# Swapping side chains on a nanobody against EthD

The target is the ethyl tert-butyl ether degradation protein EthD, from Actinomycetes: MIATDTTGSTDRTDRTDRTDPSDPAAAPARFIVLWERPTDPEAFERHYRDVHIPLAGKIPGLRSYAICDNPLPVRGEPYFRVAELRWDTMDDLRVGIASPEGDATAKDVEELQRYAECRSFVLGPFEELLEGLRG

The starting binder is a 118-residue nanobody, numbered sequentially along its chain: QVQLQESGGGLVQAGGSLRLSCAASGSLSDAFGVGWYRQAPGKEREFVAAIFGGGSTYYADSVKGRFTISRDNAKNTVYLQMNSLKPEDTAVYYCAVLELYPRIRHYWGQGTQVTVSS

Structure prediction before any mutation:
Amino acid sequence: MIATDTTGSTDRTDRTDRTDPSDPAAAPARFIVLWERPTDPEAFERHYRDVHIPLAGKIPGLRSYAICDNPLPVRGEPYFRVAELRWDTMDDLRVGIASPEGDATAKDVEELQRYAECRSFVLGPFEELLEGLRG
Amino acid sequence: QVQLQESGGGLVQAGGSLRLSCAASGSLSDAFGVGWYRQAPGKEREFVAAIFGGGSTYYADSVKGRFTISRDNAKNTVYLQMNSLKPEDTAVYYCAVLELYPRIRHYWGQGTQVTVSS
Repeated sequence: MIATDTTGSTDRTDRTDRTDPSDPAAAPARFIVLWERPTDPEAFERHYRDVHIPLAGKIPGLRSYAICDNPLPVRGEPYFRVAELRWDTMDDLRVGIASPEGDATAKDVEELQRYAECRSFVLGPFEELLEGLRG
Repeated sequence: QVQLQESGGGLVQAGGSLRLSCAASGSLSDAFGVGWYRQAPGKEREFVAAIFGGGSTYYADSVKGRFTISRDNAKNTVYLQMNSLKPEDTAVYYCAVLELYPRIRHYWGQGTQVTVSS
């Protein structure tokens, strides 16, 4: 009965995760942006939705572009918006960021920075720790 | 700031070969990506090939098996070897360097014309 247990779930997740760009087993790659609260939220939001989103949406290979508004703070500085852009592989992310469309999006971040600071980083594969703890 | 200078373009017969070079004013060893793009008349600039910091390469489907990108770090130069050229490869070819940290910077060359006659 437990045949569809943890192994089945792990198999599906593992097929989408990657650790090395040269590895044929692709893992998703993500670009994360953490936006602080803007000095003028209405102007920021107008530009973000009217200009920034359409620009970023043109980036090649992009599989997902999602935002979370007003994430609930637990510890540290609160944020206004988290954005996640996702590709199927790290190489796809590299091509997307290097494209003319990626360049245009990066330049437009400077326009948004007139209103709000941001932090950003790229995520590759996660190391799964729970499996090792089950000894 | 990195400055890029392309060379090696020209006129070539279909089926022929050409080698493009892209010389950089600064070190390419820390670049996130280095690649070639092309723009045919009346069309948007499109990706051709890239080599990334770990040495992995990536090619547009239209050029796979015919084009090879390579890098010579000692010379701060990236090459595009173009074989079995077709009239459809006619375009201005641009070299591009991507820096990721501390912020994304794209450095484009001036472009070099490649014309493939039938």

The site is a mostly helical stretch of the target, from about R94 to E110, together with the strand residue F31. All structures and outcomes here are computer predictions, not measurements. Each step alters the current lead, the best design so far, which at first is the starting nanobody.

## R103Y

Binder R103, in CDR3, forms a salt bridge with target E110. Does R103Y leave predicted binding better or worse?

Worse. Tyrosine finds no steady contact, and losing the charge pair is the likely cost. Arginine stays.

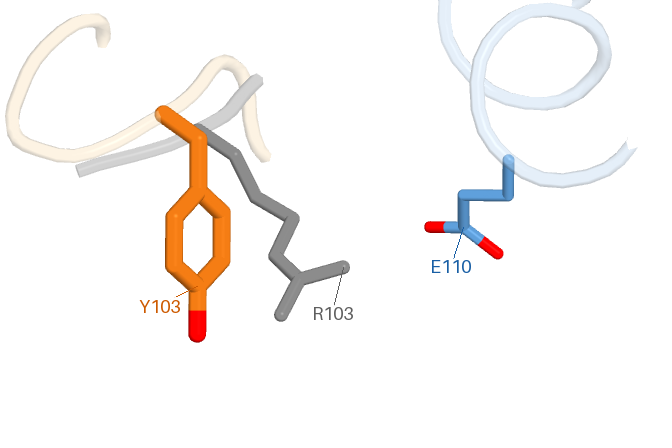
R103Y near target E110, with the old side chain gray, the new one orange and target residues blue. Throughout, dashed lines are the polar contacts of just the one model drawn; the text counts only contacts that most of the models share.

## H106N

Binder H106, also in CDR3, rests against target A98 and D103 and hydrogen-bonds to D103. After H106N, is the nanobody expected to attach better?

No, less well. Asparagine keeps both contacts and the hydrogen bond, which suggests that the ring of histidine offers something a small amide cannot.

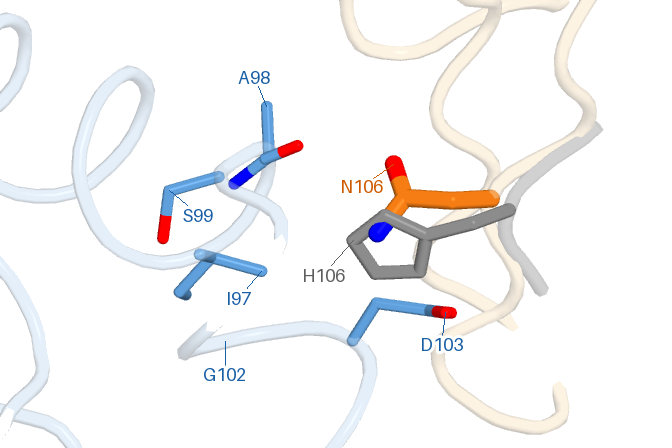
H106N with target I97, A98 and D103.

## L98M

Binder L98, in CDR3, lies against target I97 and A98. Is L98M harmful or helpful to the modelled complex?

Roughly neutral, so leucine stays. The pose shifts and methionine touches only A98, but another flexible, nonpolar side chain seems acceptable here.

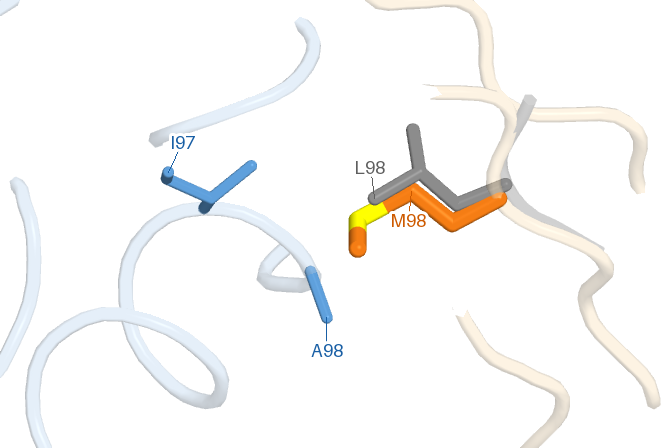
L98M with target I97 and A98, the old binder laid onto the new pose.

## F32L

Consider F32L, in CDR1, where the binder's phenylalanine leans on target R94. Does it raise, lower or preserve predicted binding?

It lowers it sharply, and no reliable pose emerges. Leucine is still hydrophobic, so the missing ingredient is probably a broad, flat ring to lie against the arginine.

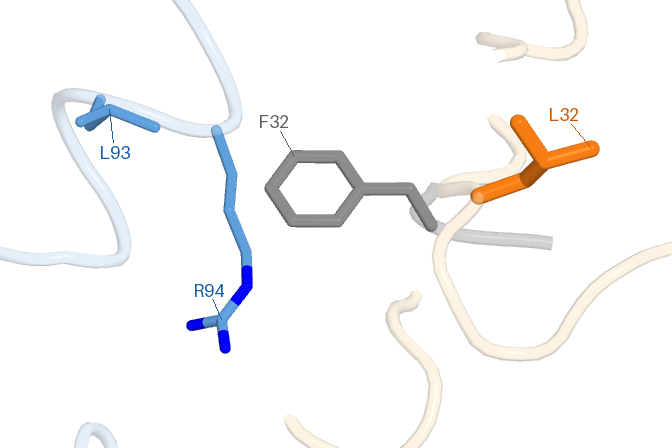
F32L with target L93 and R94, the variant laid onto the earlier pose.

## L98P

L98P puts proline in place of the binder leucine that meets target I97 and A98. Is that bad news for predicted binding?

Yes, very bad news: the nanobody can no longer be placed with confidence. Proline restricts the backbone and removes its amide hydrogen, so it may distort the base of CDR3.

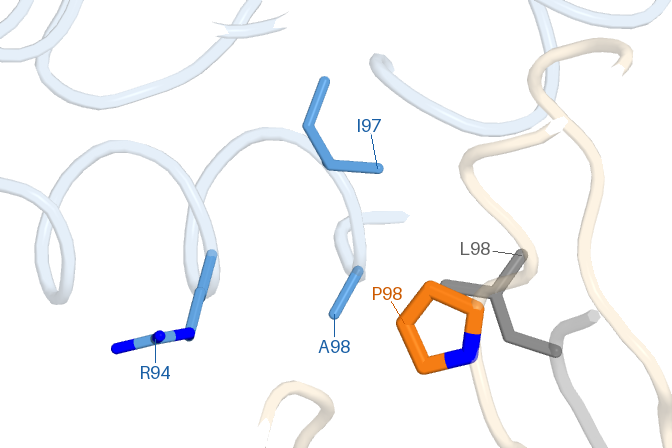
L98P with target R94, I97 and A98.

## I104H

Binder I104, in CDR3, nestles among target F31, I97 and A106. Suppose someone claims that I104H improves predicted binding. Do you agree?

You should disagree, as it comes out worse. Of those three partners, histidine keeps only A106. A polar ring appears to suit this hydrophobic patch poorly, and new hydrogen bonds from binder Y37 and W108 do not compensate.

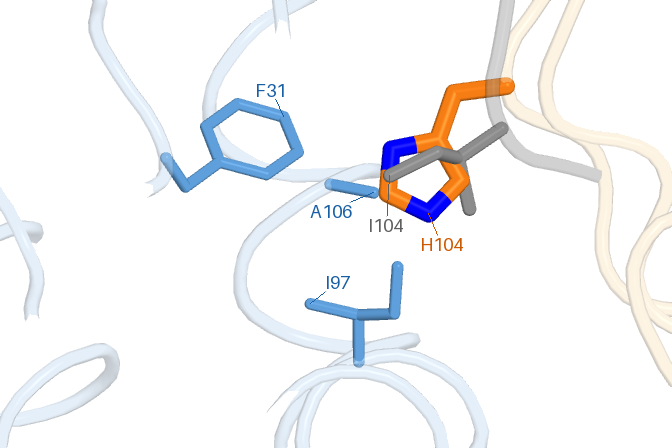
I104H with target F31, I97 and A106.

## S56R

Binder S56, in CDR2, hydrogen-bonds to target D91. Does S56R leave the computed binding better or worse than the current lead's?

Neither; it looks about equal, and serine stays. Arginine makes a salt bridge with D91, but at the edge of the site, competition from water may leave little net gain.

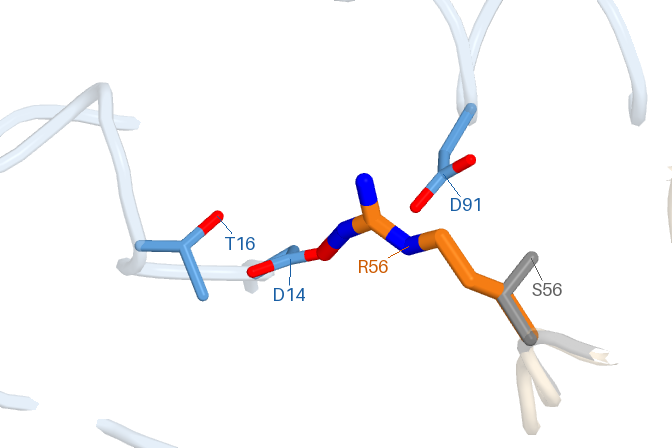
S56R with target D14, T16 and D91, the old binder laid onto the new pose.

## F32W

F32W enlarges the binder ring that sits against target R94. Is the nanobody predicted to attach better than before?

Yes, and this becomes the current lead. Tryptophan keeps R94 and also reaches L93, plausibly because its wider face covers more of the helix. The pose shifts: binder Y37 gains a hydrogen bond to the backbone of target S99, and binder W108 one to target D103, while binder S56 lets go of D91.

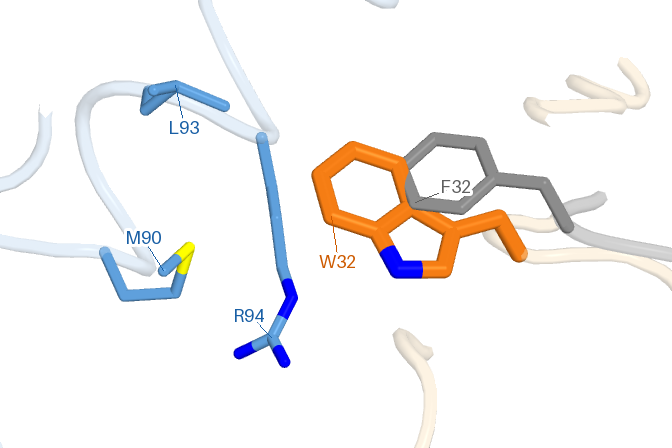
F32W with target M90, L93 and R94.

## H106W

With W32 in place, binder H106 touches target A98 and D103 and hydrogen-bonds to the backbone of I97. Is H106W harmful or helpful in the prediction?

Harmful. Tryptophan retains only A98, the pose moves, and binder Y37 loses its hydrogen bonds to the backbone of target A98 and S99. The double ring may be too bulky for this spot.

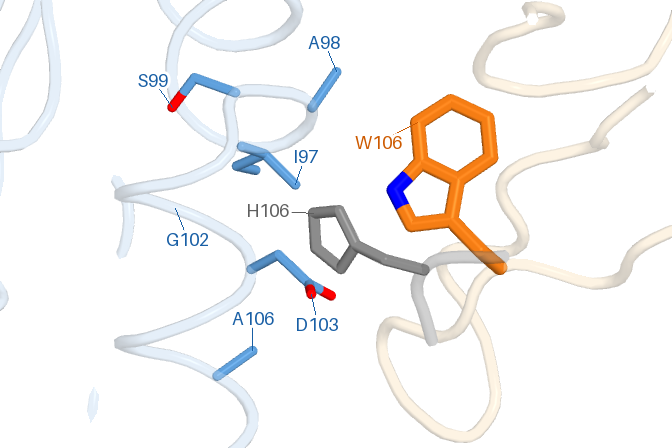
H106W with target I97, A98, D103 and A106.

## H106F

Now consider H106F, at the same binder histidine beside target I97, A98 and D103. Does it raise, lower or preserve expected binding?

It raises it, and the current lead becomes F32W/H106F. Phenylalanine gives up the hydrogen bond but holds on to A98 and D103. As the pose adjusts, binder W32 trades target L93 for I97. A single nonpolar ring apparently fits well enough to outweigh the lost bond.

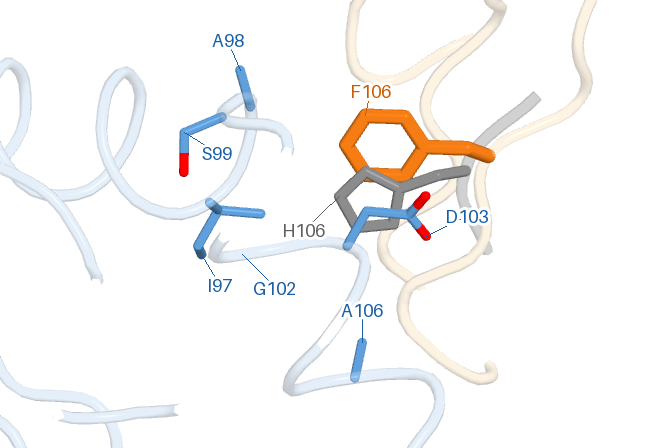
H106F with target I97, A98, D103 and A106.

## Y58Q

Binder Y58, in CDR2, here lies across target D91, R94 and V95 and hydrogen-bonds to D91. Is Y58Q bad news for the modelled interaction?

Yes, seriously so. Glutamine still touches D91 and V95 but loses R94 and the hydrogen bond. The shifted pose also brings binder E44 close to target E101, pairing two negative charges. A polar amide is probably poor cover for V95.

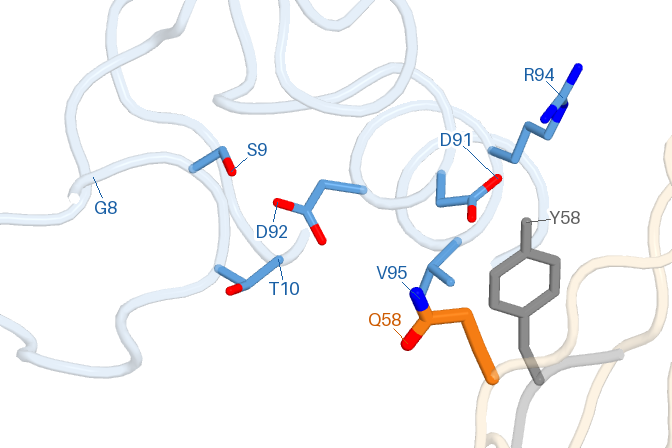
Y58Q with target D91, D92, R94 and V95.

## W32T

Binder W32 now spans target R94 and I97. Would you agree that W32T should be predicted to bind better than the current lead?

It is predicted to bind far worse, with no trustworthy pose. Together with the leucine result, this points to a need for a large aromatic surface at position 32.

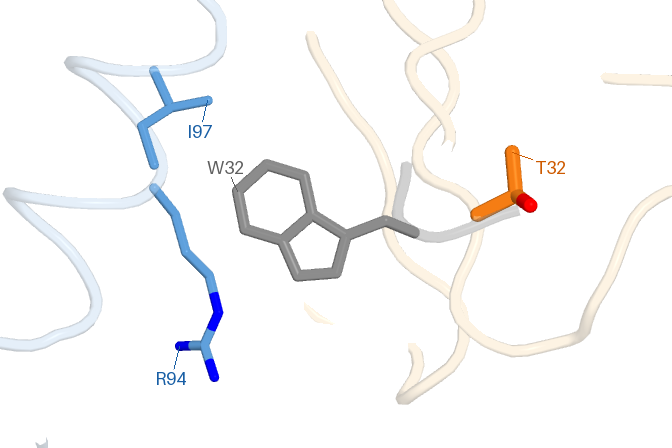
W32T with target R94 and I97, the variant laid onto the earlier pose.

## L98I

In the current lead, binder L98 touches only target A98. Does L98I leave predicted binding better or worse?

Better, and F32W/L98I/H106F takes over. Isoleucine has the same single partner, but binder F52 now reaches target A98 too, and binder W108 hydrogen-bonds to target D103. Branching closer to the backbone may steady the base of CDR3 and help its neighbours settle.

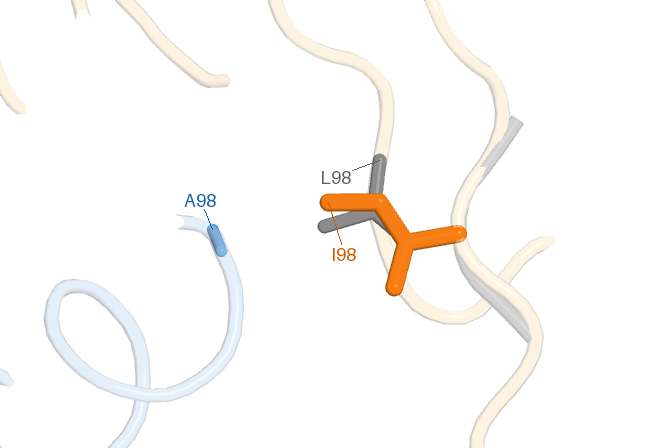
L98I with target A98.

## F106E

Binder F106 rests on target A98 and D103. After F106E, is the nanobody expected to attach better?

No, far less well, and no dependable pose is found. Glutamate removes the ring and would put a negative charge beside D103, both likely penalties.

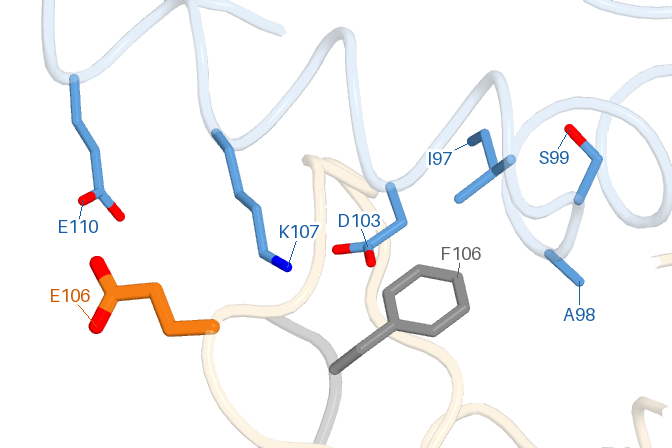
F106E with target A98, D103, K107 and E110, the variant laid onto the earlier pose.

## F52H

Binder F52, in CDR2, presses against target R94 and A98. Is F52H harmful or helpful to the predicted complex?

Very harmful. In a shifted pose, histidine still touches R94 and even hydrogen-bonds to it, but loses A98. Nonpolar coverage seems to be worth more here than the added bond.

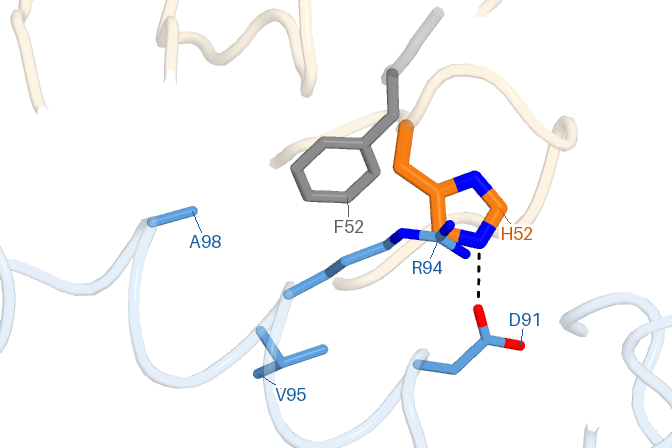
F52H with target D91, R94, V95 and A98.

## F106N

Consider F106N, which puts an amide in place of the binder ring lying on target A98 and D103. Does it raise, lower or preserve computed binding?

It lowers it greatly. The asparagine touches D103 and makes a backbone hydrogen bond with it, but A98 slips out of reach. As with H106N, the likely problem is the missing ring.

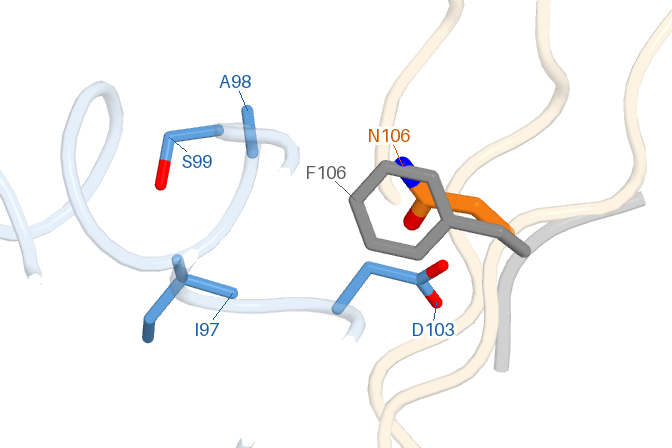
F106N with target I97, A98 and D103.

## Y58I

In the current lead, binder Y58 contacts just target V95. Is Y58I bad news for predicted binding?

No, neither good nor bad, so tyrosine stays. Isoleucine touches D91, R94 and V95. Set beside the glutamine result, this suggests that the position needs hydrophobic bulk but can do without a ring or hydroxyl.

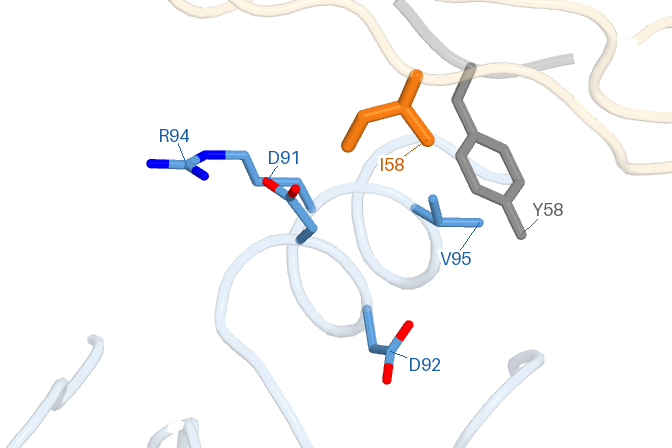
Y58I with target D91, D92, R94 and V95.

## F106R

F106R puts a positive charge on the binder position that meets target A98 and D103. Do you agree with the claim that it should bind better in the model?

The prediction disagrees: it is far worse. Arginine keeps both contacts, adds a salt bridge with D103 and hydrogen-bonds to the backbone of I97, while binder W108 loses its bond to D103. The contacts alone do not explain so large a drop, though partly burying a charge may be costly.

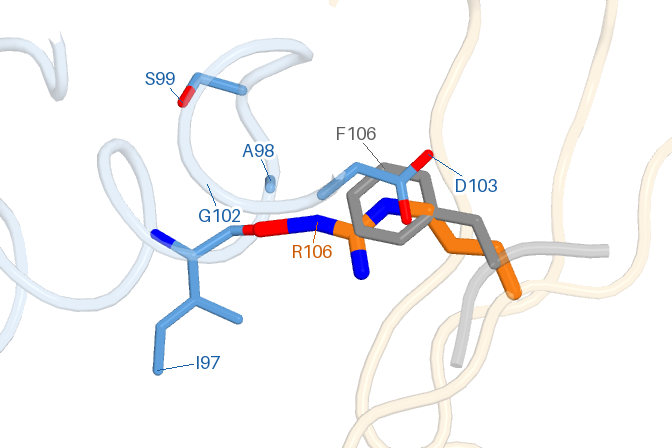
F106R with target I97, A98 and D103.

## What EthD wants from a binder

The best design overall is F32W/L98I/H106F, predicted to bind far better than the starting nanobody and modelled with a confident interface: QVQLQESGGGLVQAGGSLRLSCAASGSLSDAWGVGWYRQAPGKEREFVAAIFGGGSTYYADSVKGRFTISRDNAKNTVYLQMNSLKPEDTAVYYCAVIELYPRIRFYWGQGTQVTVSS

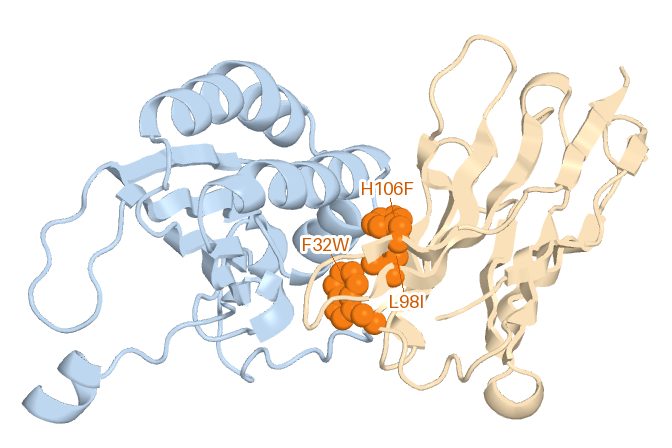
The whole final complex, with the target pale blue, the binder pale orange and the side chains that differ from the start as orange spheres.

The predictions favor well-fitted, largely nonpolar side chains along the target's helical face. Binder position 32 needs a large aromatic over target R94 and I97, with tryptophan the best of those tried. Position 52 prefers phenylalanine to histidine against R94 and A98. Position 106 does best with phenylalanine on A98 and D103, position 98 with isoleucine on A98, and position 104 keeps isoleucine against F31, I97 and A106. Position 58 accepts tyrosine or isoleucine over V95.

Among polar contacts, the salt bridge from binder R103 to target E110 appears worth keeping, whereas adding one from position 56 brings no clear gain. The binder's framework residues Y37 and W108 hydrogen-bond to the target's A98 backbone and D103, though neither is tested by a swap.

The predictions argue against smaller, non-aromatic residues at 32, proline at 98, and polar replacements at 52, 58 and 104. At 106 they disfavor charges, asparagine and the bulk of tryptophan. On this surface, a new hydrogen bond or salt bridge does not appear to repay the loss of a well-placed hydrophobic side chain.